Mutations in a minibinder against the benzoate 1,2-dioxygenase hydroxylase beta subunit

The target is the beta subunit of the hydroxylase component of benzoate 1,2-dioxygenase from Gammaproteobacteria.

Target sequence: MAKQIVNAAPAALVGGILDIETQLRLERFLAYEAALMDEHEYDRWMALWSGDDILYWVPCNDDDQDPSTGIAIIYDNRANLSERMMRLKDKTAHAYRPQAKLVRTISGVVPLRSEGDELEVASSFVLGEIRVGVQNIWFGKCVYRLQSTPEGFRIRSKKVMLLNNDEAMPNLTFLV

Starting binder sequence: SKGSVIRLDLEGEPPETQFERAMEAVRETLREKYPDDPEEAERRIREYEEKLEKVRHKYGNPLVINIQ

Computed backbone of the complex, before any changes:
């Protein structure tokens, strides 16, 4: 069972103030999520999301601080995300087939804020994608709001800041 | 109050067409939101024009425009 995080002020998280065991569990969770995304395990990835008020958010640039008045590539509540999973799973959708071969690495895992059972976490990734003989490399940063439970972590929100989010890019036909 | 969410599938469109279609949808939404206050509608339309200009280079990406 993860030790409860006790923090009198959010600024006390400078330098990542999780005990080592909790930090390792956090990094293992993010690696597990990455593996699910890389293998197109859509149902198991959806099972990581907890609660009614979720947000999967891929903004069009890094300037947008308020998602409710911004412009995004992806801005999904639970219903939108379920519809996205249906589109990704649709074997007759030619734009999404054949599925890309993916591998990503997760690094720079930094706890930003802790309050109650909720943990805000930053991370970085490098993603290799091969589809129809074309290889692309994607870079990004994520900010998660995670719910800590006795069984591990669940996702309340995920913001993905793609390094090229303010430039032309192909449609995302896989999870980021 | 609940905001409006504009979802546009602009895949394959030239950048200028993408901008024009996005702005048309924004104008329609904001003018409907402020039927008795055209000055406020126009102020907010210009605000979104500036936001959309920053992302004018997005080719082939669906866009989600959140208007509160």
């Amino acid at each position: 069972m993860a030790k409860q995080i006790v923090n009198a002020a959010p600024a006390a998280l400078v330098g990542g103030i999780l005990d080592i065991e909790t930090q390792l569990r956090l990094e293992r969770f993010l690696a597990y999520e990455a593996a699910l995304m890389d293998e197109h395990e859509y149902d198991r990835w959806m099972a990581l999301w907890s609660g009614d008020d979720i947000l999967y958010w891929v903004p069009c640039n890094d300037d947008d601080q308020d998602p409710s008045t911004g412009i995004a590539i992806i801005y999904d509540n639970r219903a939108n995300l379920s519809e996205r999973m249906m589109r990704l799973k649709d074997k007759t959708a030619h734009a999404y087939r054949p599925q890309a071969k993916l591998v990503r690495t997760i690094s720079g895992v930094v706890p930003l804020r802790s309050e109650g059972d909720e943990l805000e976490v930053a991370s970085s990734f490098v993603l290799g994608e091969i589809r129809v003989g074309v290889q692309n490399i994607w870079f990004g940063k994520c900010v998660y709001r995670l719910q800590s439970t006795p069984e591990g972590f669940r996702i309340r929100s995920k913001k993905v800041m793609l390094l090229n989010n303010d430039e032309a890019m192909p449609n995302l036909t896989f999870l980021v | 109050s609940k905001g409006s969410v504009i979802r546009l599938d602009l895949e394959g469109e030239p950048p200028e067409t993408q901008f024009e279609r996005a702005m048309e949808a924004v104008r329609e939404t904001l003018r409907e939101k402020y039927p008795d206050d055209p000055e406020e509608a126009e102020r907010r339309i210009r605000e979104y024009e500036e936001k959309l200009e920053k992302v004018r280079h997005k080719y082939g990406n669906p866009l989600v425009i959140n208007i509160q």

Binding was never measured, and all structures and outcomes described here are computed predictions.

Candidate 1. The G60N/N66Y mutant is predicted to be a step backward from the starting design, the initial reference. Binder N66, in the second strand, pairs with the backbone of target G70, hydrogen-bonds to that of P67 and lies against S68, T69 and Y75. Loop residue G60 only grazes target N171. The mutant has no reliable pose; tyrosine may be too bulky at 66, but neither mutation is tested alone.

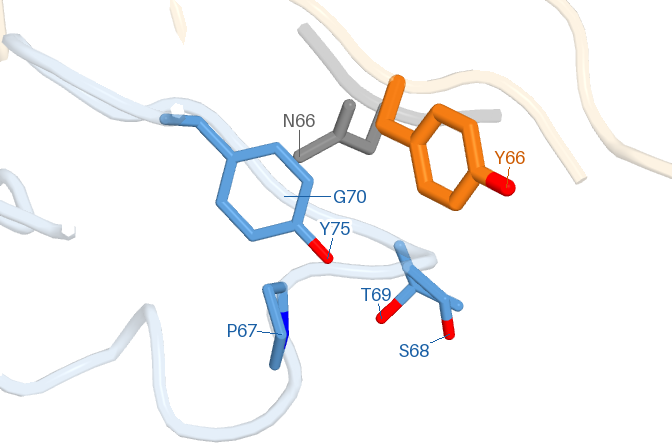
N66Y near target P67, G70 and Y75, with the old side chain gray, the new one orange and target residues blue. Dashes in these pictures mark polar contacts in a single prediction; a bond that most other predictions lack is treated as absent in the text.

Candidate 2. Modeling suggests that Y59F/V64E/N66F loosens binding relative to the reference. Binder Y59 has no steady contact, whereas V64 pairs with the backbone of target A72 and rests against A72 and Y75. The mutant cannot be placed with confidence. A charge on this nonpolar patch and another ring at 66 are both plausible causes.

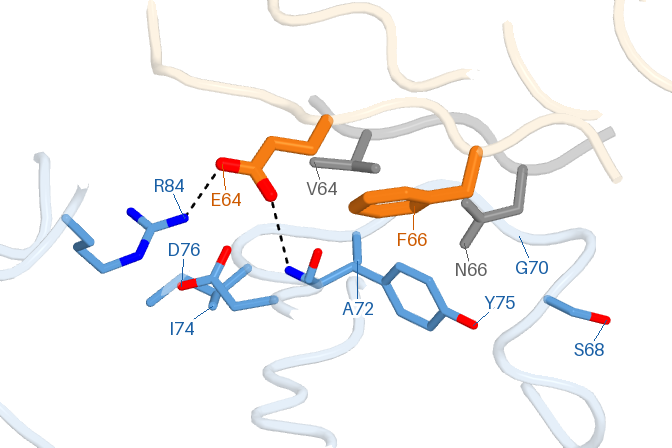
V64E and N66F near target G70, A72 and Y75.

Candidate 3. L52K/K54Q probably gives a worse binder, by prediction. In the binder's second helix, L52 covers target I71 and K54 forms a salt bridge with target D63. The mutations remove a hydrophobic side chain and a complementary charge together, which may explain why no dependable pose emerges.

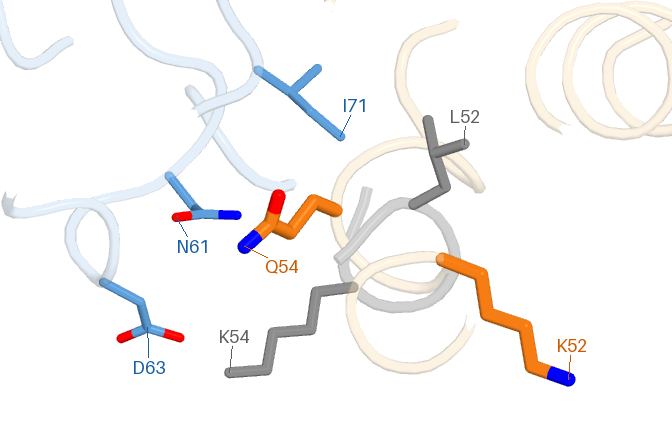
L52K and K54Q, overlaid on the reference pose, near target N61, D63 and I71.

Candidate 4. The V5M/P62R mutant looks like an improvement in the prediction. Binder V5 has no steady partner, but the longer M5 reaches target Y75. P62 skims target A72 and I73, while R62 lies against target R87 despite their like charges. Binder K51 gains a hydrogen bond to target T69, and K58 loses one to the E167 backbone. Added packing may account for the gain, though the two mutations are not separated. This candidate becomes the reference.

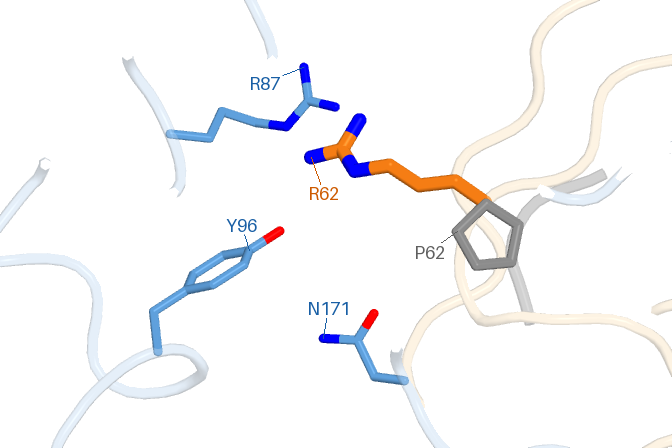
P62R near target R87, Y96 and N171.

Candidate 5. The modeled complex suggests that V64I/Q68G weakens binding. Binder I64 keeps the backbone pairing with target A72 and extends its contacts to I73 and I74. At the binder's C-terminus, G68 retains a backbone hydrogen bond to target S68 but gives up the glutamine's packing. Binder K51 also loses its new bond to target T69. These losses may outweigh the wider contact at 64.

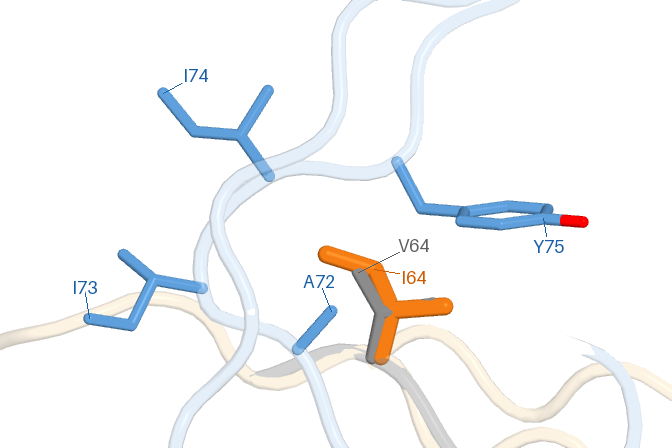
V64I beside target A72, I73, I74 and Y75.

Candidate 6. For K2R/V64I/I67V, the prediction is a much worse binder. Binder position 2 stays free of steady contacts, position 67 still just brushes target S68, and I64 adds target I74. Elsewhere, binder Q68 loses its backbone bond to S68 and R7 approaches the like-charged target R84, while E11 and K58 gain hydrogen bonds. These mixed changes do not explain so large a decline.

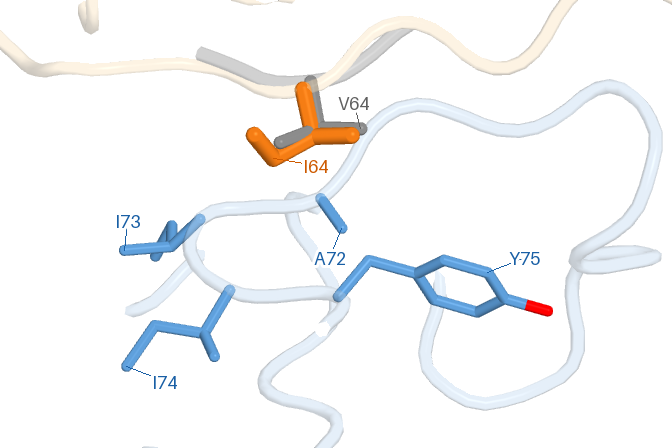
V64I against target A72, I74 and Y75.

Candidate 7. The R7E/Y48F/R62E mutant is predicted to be a large step backward. Binder R7, in the first strand, forms a salt bridge with target D76 and hydrogen-bonds to N80 and the Y75 backbone; E7 keeps only a glancing contact with N80. Binder residue 48 shifts from target I71 to T69. E62 replaces the like-charge pairing at target R87 with a salt bridge and also engages N171. Loss of the R7 network plausibly overwhelms that favorable chemistry.

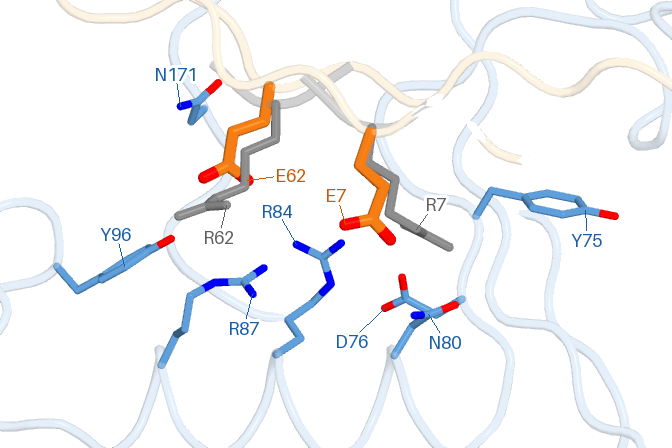
R7E and R62E near target Y75, D76, N80, R87 and N171.

Candidate 8. Modeling indicates that K33R/V64I loosens binding. Binder position 33, in the first helix, has no steady target contact with either side chain. I64 again adds target I73 and I74, and binder E11 gains a hydrogen bond to target N171. The contacts offer no reason for the decline, and show that touching more of the target need not help.

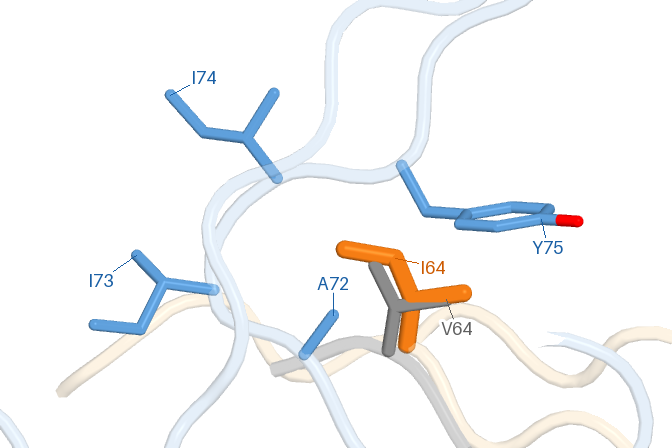
V64I alongside target residues A72 to Y75.

Candidate 9. K58N/V64I/Q68G is computed to be a much better binder. Binder K58, late in the second helix, merely rests against target C60; N58 keeps that contact and hydrogen-bonds to the backbones of C60 and N165. I64 adds target I74, G68 keeps only its backbone bond to S68, and binder M5 also reaches S68. Because candidate 5 differs only in lacking K58N, the gain can be assigned to that mutation in this background. The short amide appears well suited to bridging two target loops. All three mutations pass into the new reference.

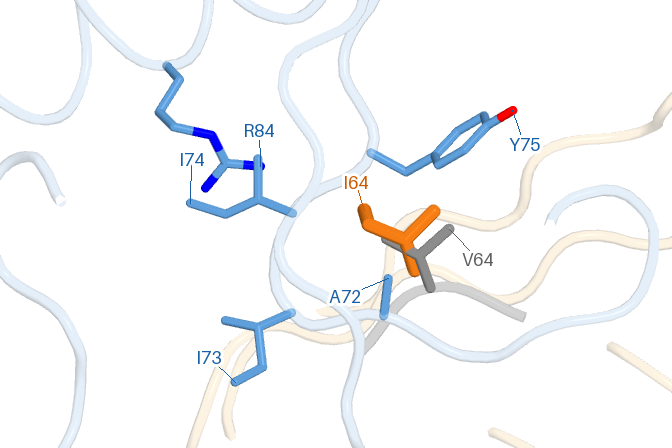
V64I near target A72, I74, Y75 and R84.

Candidate 10. In the prediction, the L10V/E53K mutant looks like a major setback. Neither binder position contacts the target steadily, before or after. Some contacts appear elsewhere, but binder K51 loses a hydrogen bond to target T69 and H57 loses its bond to the N165 backbone. An indirect effect on the binder's shape or placement is possible.

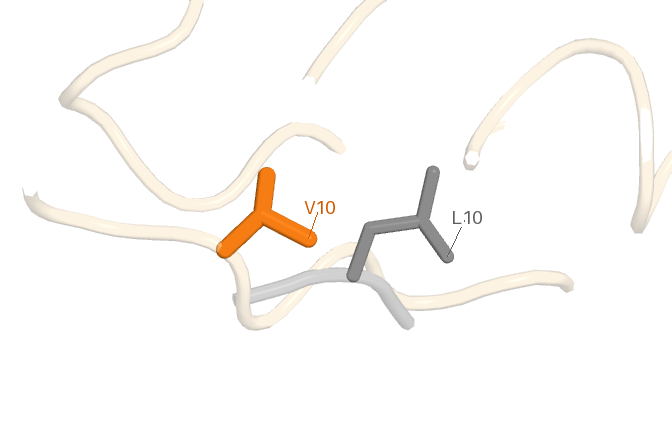
L10V, with the reference binder overlaid on the new pose and no target residue close enough to draw.

Candidate 11. The modeled complex suggests that K2R/V55I/Y59P greatly weakens binding. Binder V55 sits between target C60 and I71, whereas I55 leaves both for D166. Positions 2 and 59 remain without steady contacts. Binder K51 gains a salt bridge with target D64, but R7 loses its own with D76. The larger side chain at 55, or the rigid proline just past the helix, may displace the binder.

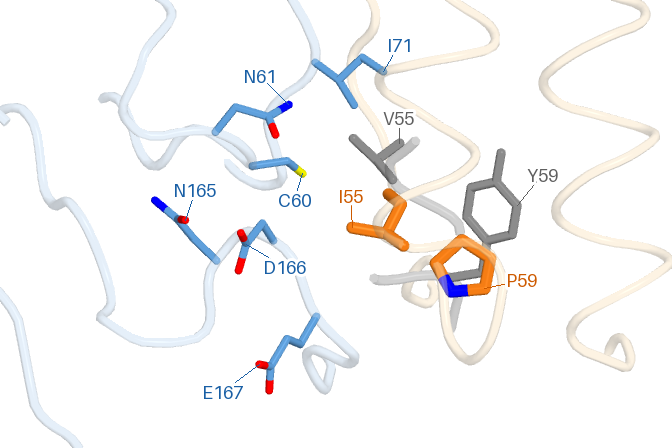
V55I and Y59P near target C60, I71 and D166.

Candidate 12. Q18F/R46E/H57L is expected to give a far worse binder. Binder H57 hydrogen-bonds to the backbone of target N165 and lies along D166 and E167. Leucine has no polar side-chain group to offer this acidic loop and only grazes A168. That is a likely cause, although the helical mutations at 18 and 46, which have no steady target contacts, could affect the fold.

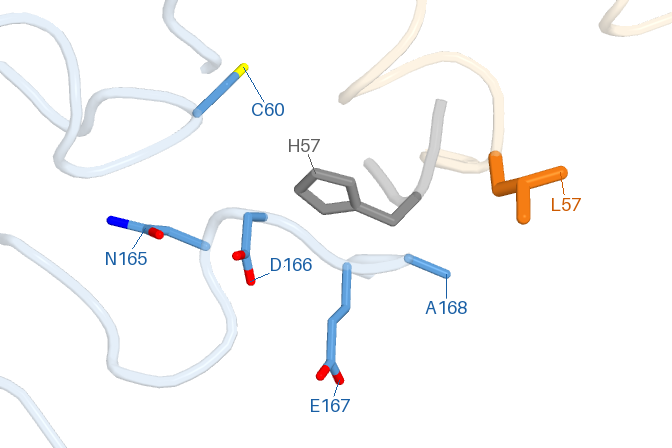
H57L near target N165, D166, E167 and A168.

Candidate 13. The H57Y/Y59P/I67V mutant is predicted to be a large step backward. Binder Y57 loses the histidine's contacts and hardly reaches target A168, so a polar ring alone may not suffice. P59 has no steady partner, and V67 remains marginal at target S68. Binder R56 and N58 find new contacts along the target's E167 to M169 stretch while R7 loses D76, suggesting a shifted pose.

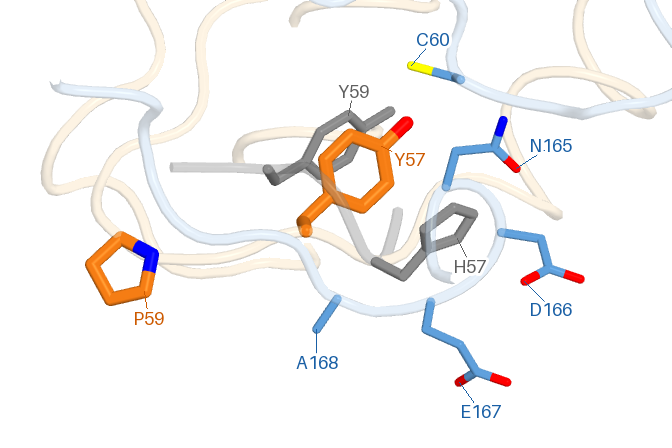
H57Y and Y59P near target C60 and residues N165 to A168.

Candidate 14. Modeling suggests that G3P/E13D loosens binding considerably. Both positions lie in binder loops without steady target contacts. Binder M5 loses target S68 and Y48 loses T69, while I64 gains I73 and N66 gains T69. These small exchanges leave the size of the effect unexplained.

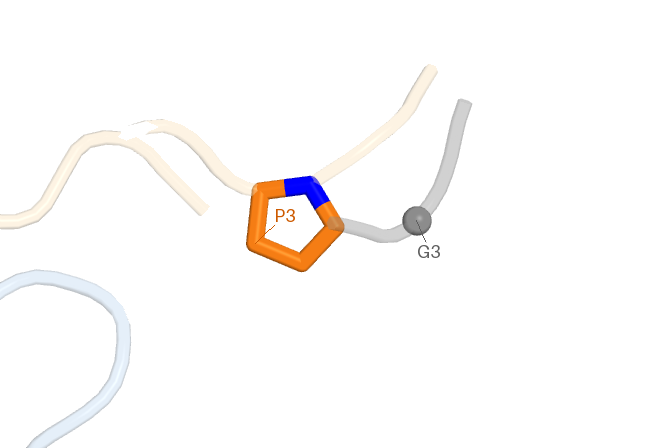
G3P, with the reference binder overlaid on the new pose and no target residue within drawing range.

Candidate 15. I65Q/N66T/I67Y probably gives a much worse binder, according to the prediction. In the reference, binder I65 covers target I71, N66 hydrogen-bonds to P67 and G70, and I67 skims S68. No trustworthy pose is found for the mutant. Replacing a hydrophobic contact and the neighboring amide may undermine the strand pairing.

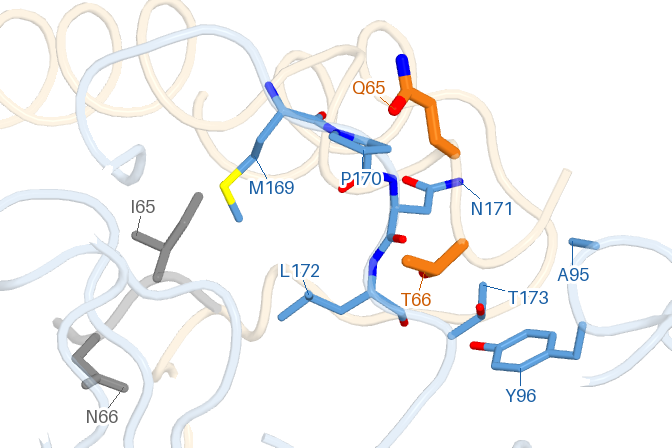
I65Q and N66T, overlaid on the reference pose, with target A95, Y96 and M169 to T173 drawn.

Candidate 16. The H57L/Y59P mutant looks like a substantial loss in the prediction. Binder L57 again trades the contacts with target N165 to E167 for a slight touch on A168, P59 has no steady contact, and R7 loses its salt bridge to target D76. Every replacement of H57 fares poorly, consistent with a role for histidine, although none is tested alone.

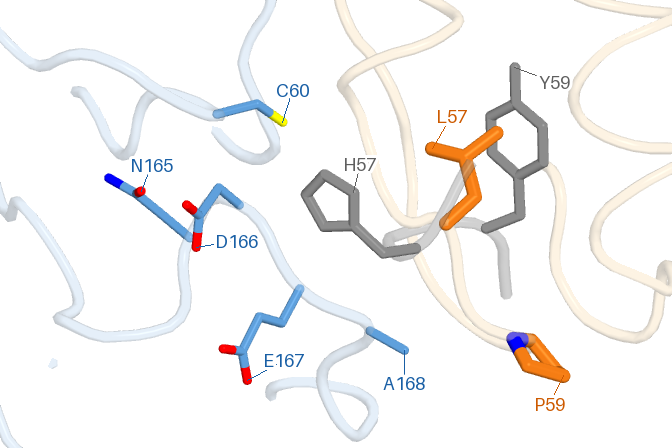
H57L and Y59P beside target N165, D166, E167 and A168.

Candidate 17. The modeled complex suggests that K2R/V55I weakens binding sharply. Binder R2 has no steady contact, and I55 keeps target C60 but loses I71. Binder L63 picks up I71, yet R7 again loses target D76. The decline in candidate 11 therefore does not require proline. The site may fit valine better than isoleucine, though K2R accompanies both tests.

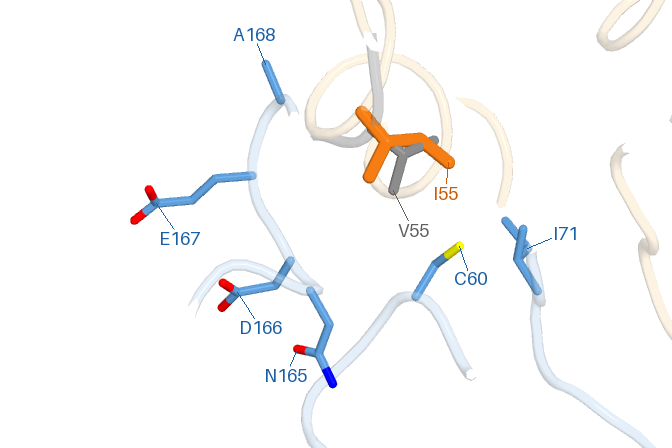
V55I, with the reference binder overlaid on the new pose, near target C60, I71 and D166.

Candidate 18. For K51R/R62N/N66G, the prediction is a far worse binder. Binder R51 exchanges the lysine's hydrogen bonds to target T69 for contact with target N61. N62 only grazes target I73 and R87. G66 preserves backbone pairing with target G70 but loses P67, S68 and Y75, and binder H57 loses its bond to N165. The decline may reflect these combined losses.

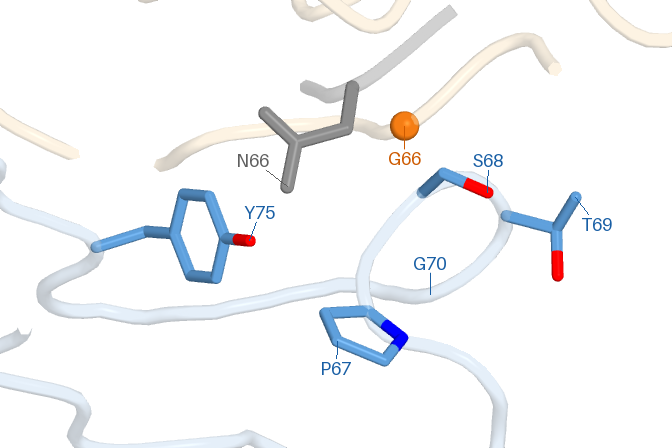
N66G near target P67, S68, G70 and Y75.

The best design is candidate 9, which carries V5M/K58N/P62R/V64I/Q68G. It has a confidently modeled interface and is predicted to bind much better than the starting design.

Final binder sequence: SKGSMIRLDLEGEPPETQFERAMEAVRETLREKYPDDPEEAERRIREYEEKLEKVRHNYGNRLIINIG

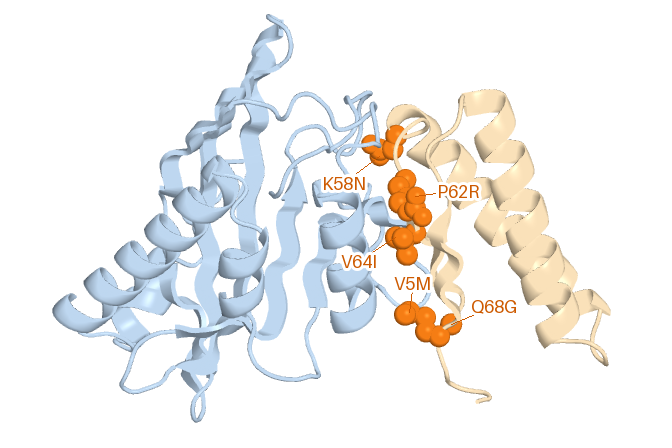
The final complex, with the target pale blue, the binder pale orange and side chains that differ from the start as orange spheres.

The predictions favor a binder strand that pairs with target G70 and A72, with nonpolar side chains at binder positions 64 and 65 and asparagine at 66. Isoleucine at 64 is compatible with the best design but shows no benefit of its own. Binder L52, V55 and I65 cover target I71, and M5 reaches Y75. Polar contacts surround this patch: binder R7 engages target Y75, D76 and N80, K51 engages T69, and H57 engages the N165 loop. The best-supported single gain is asparagine at 58, which bridges the backbones of target C60 and N165. Arginine at 62 is tolerated beside target R87.

The predictions disfavor candidates that put charged or polar residues at binder positions 52, 64 or 65, enlarge V55, reverse the charge at 7, or replace H57 or N66, although these mutations all come in combinations. Positions away from the interface also warrant caution, since mutations confined to them can greatly reduce predicted binding.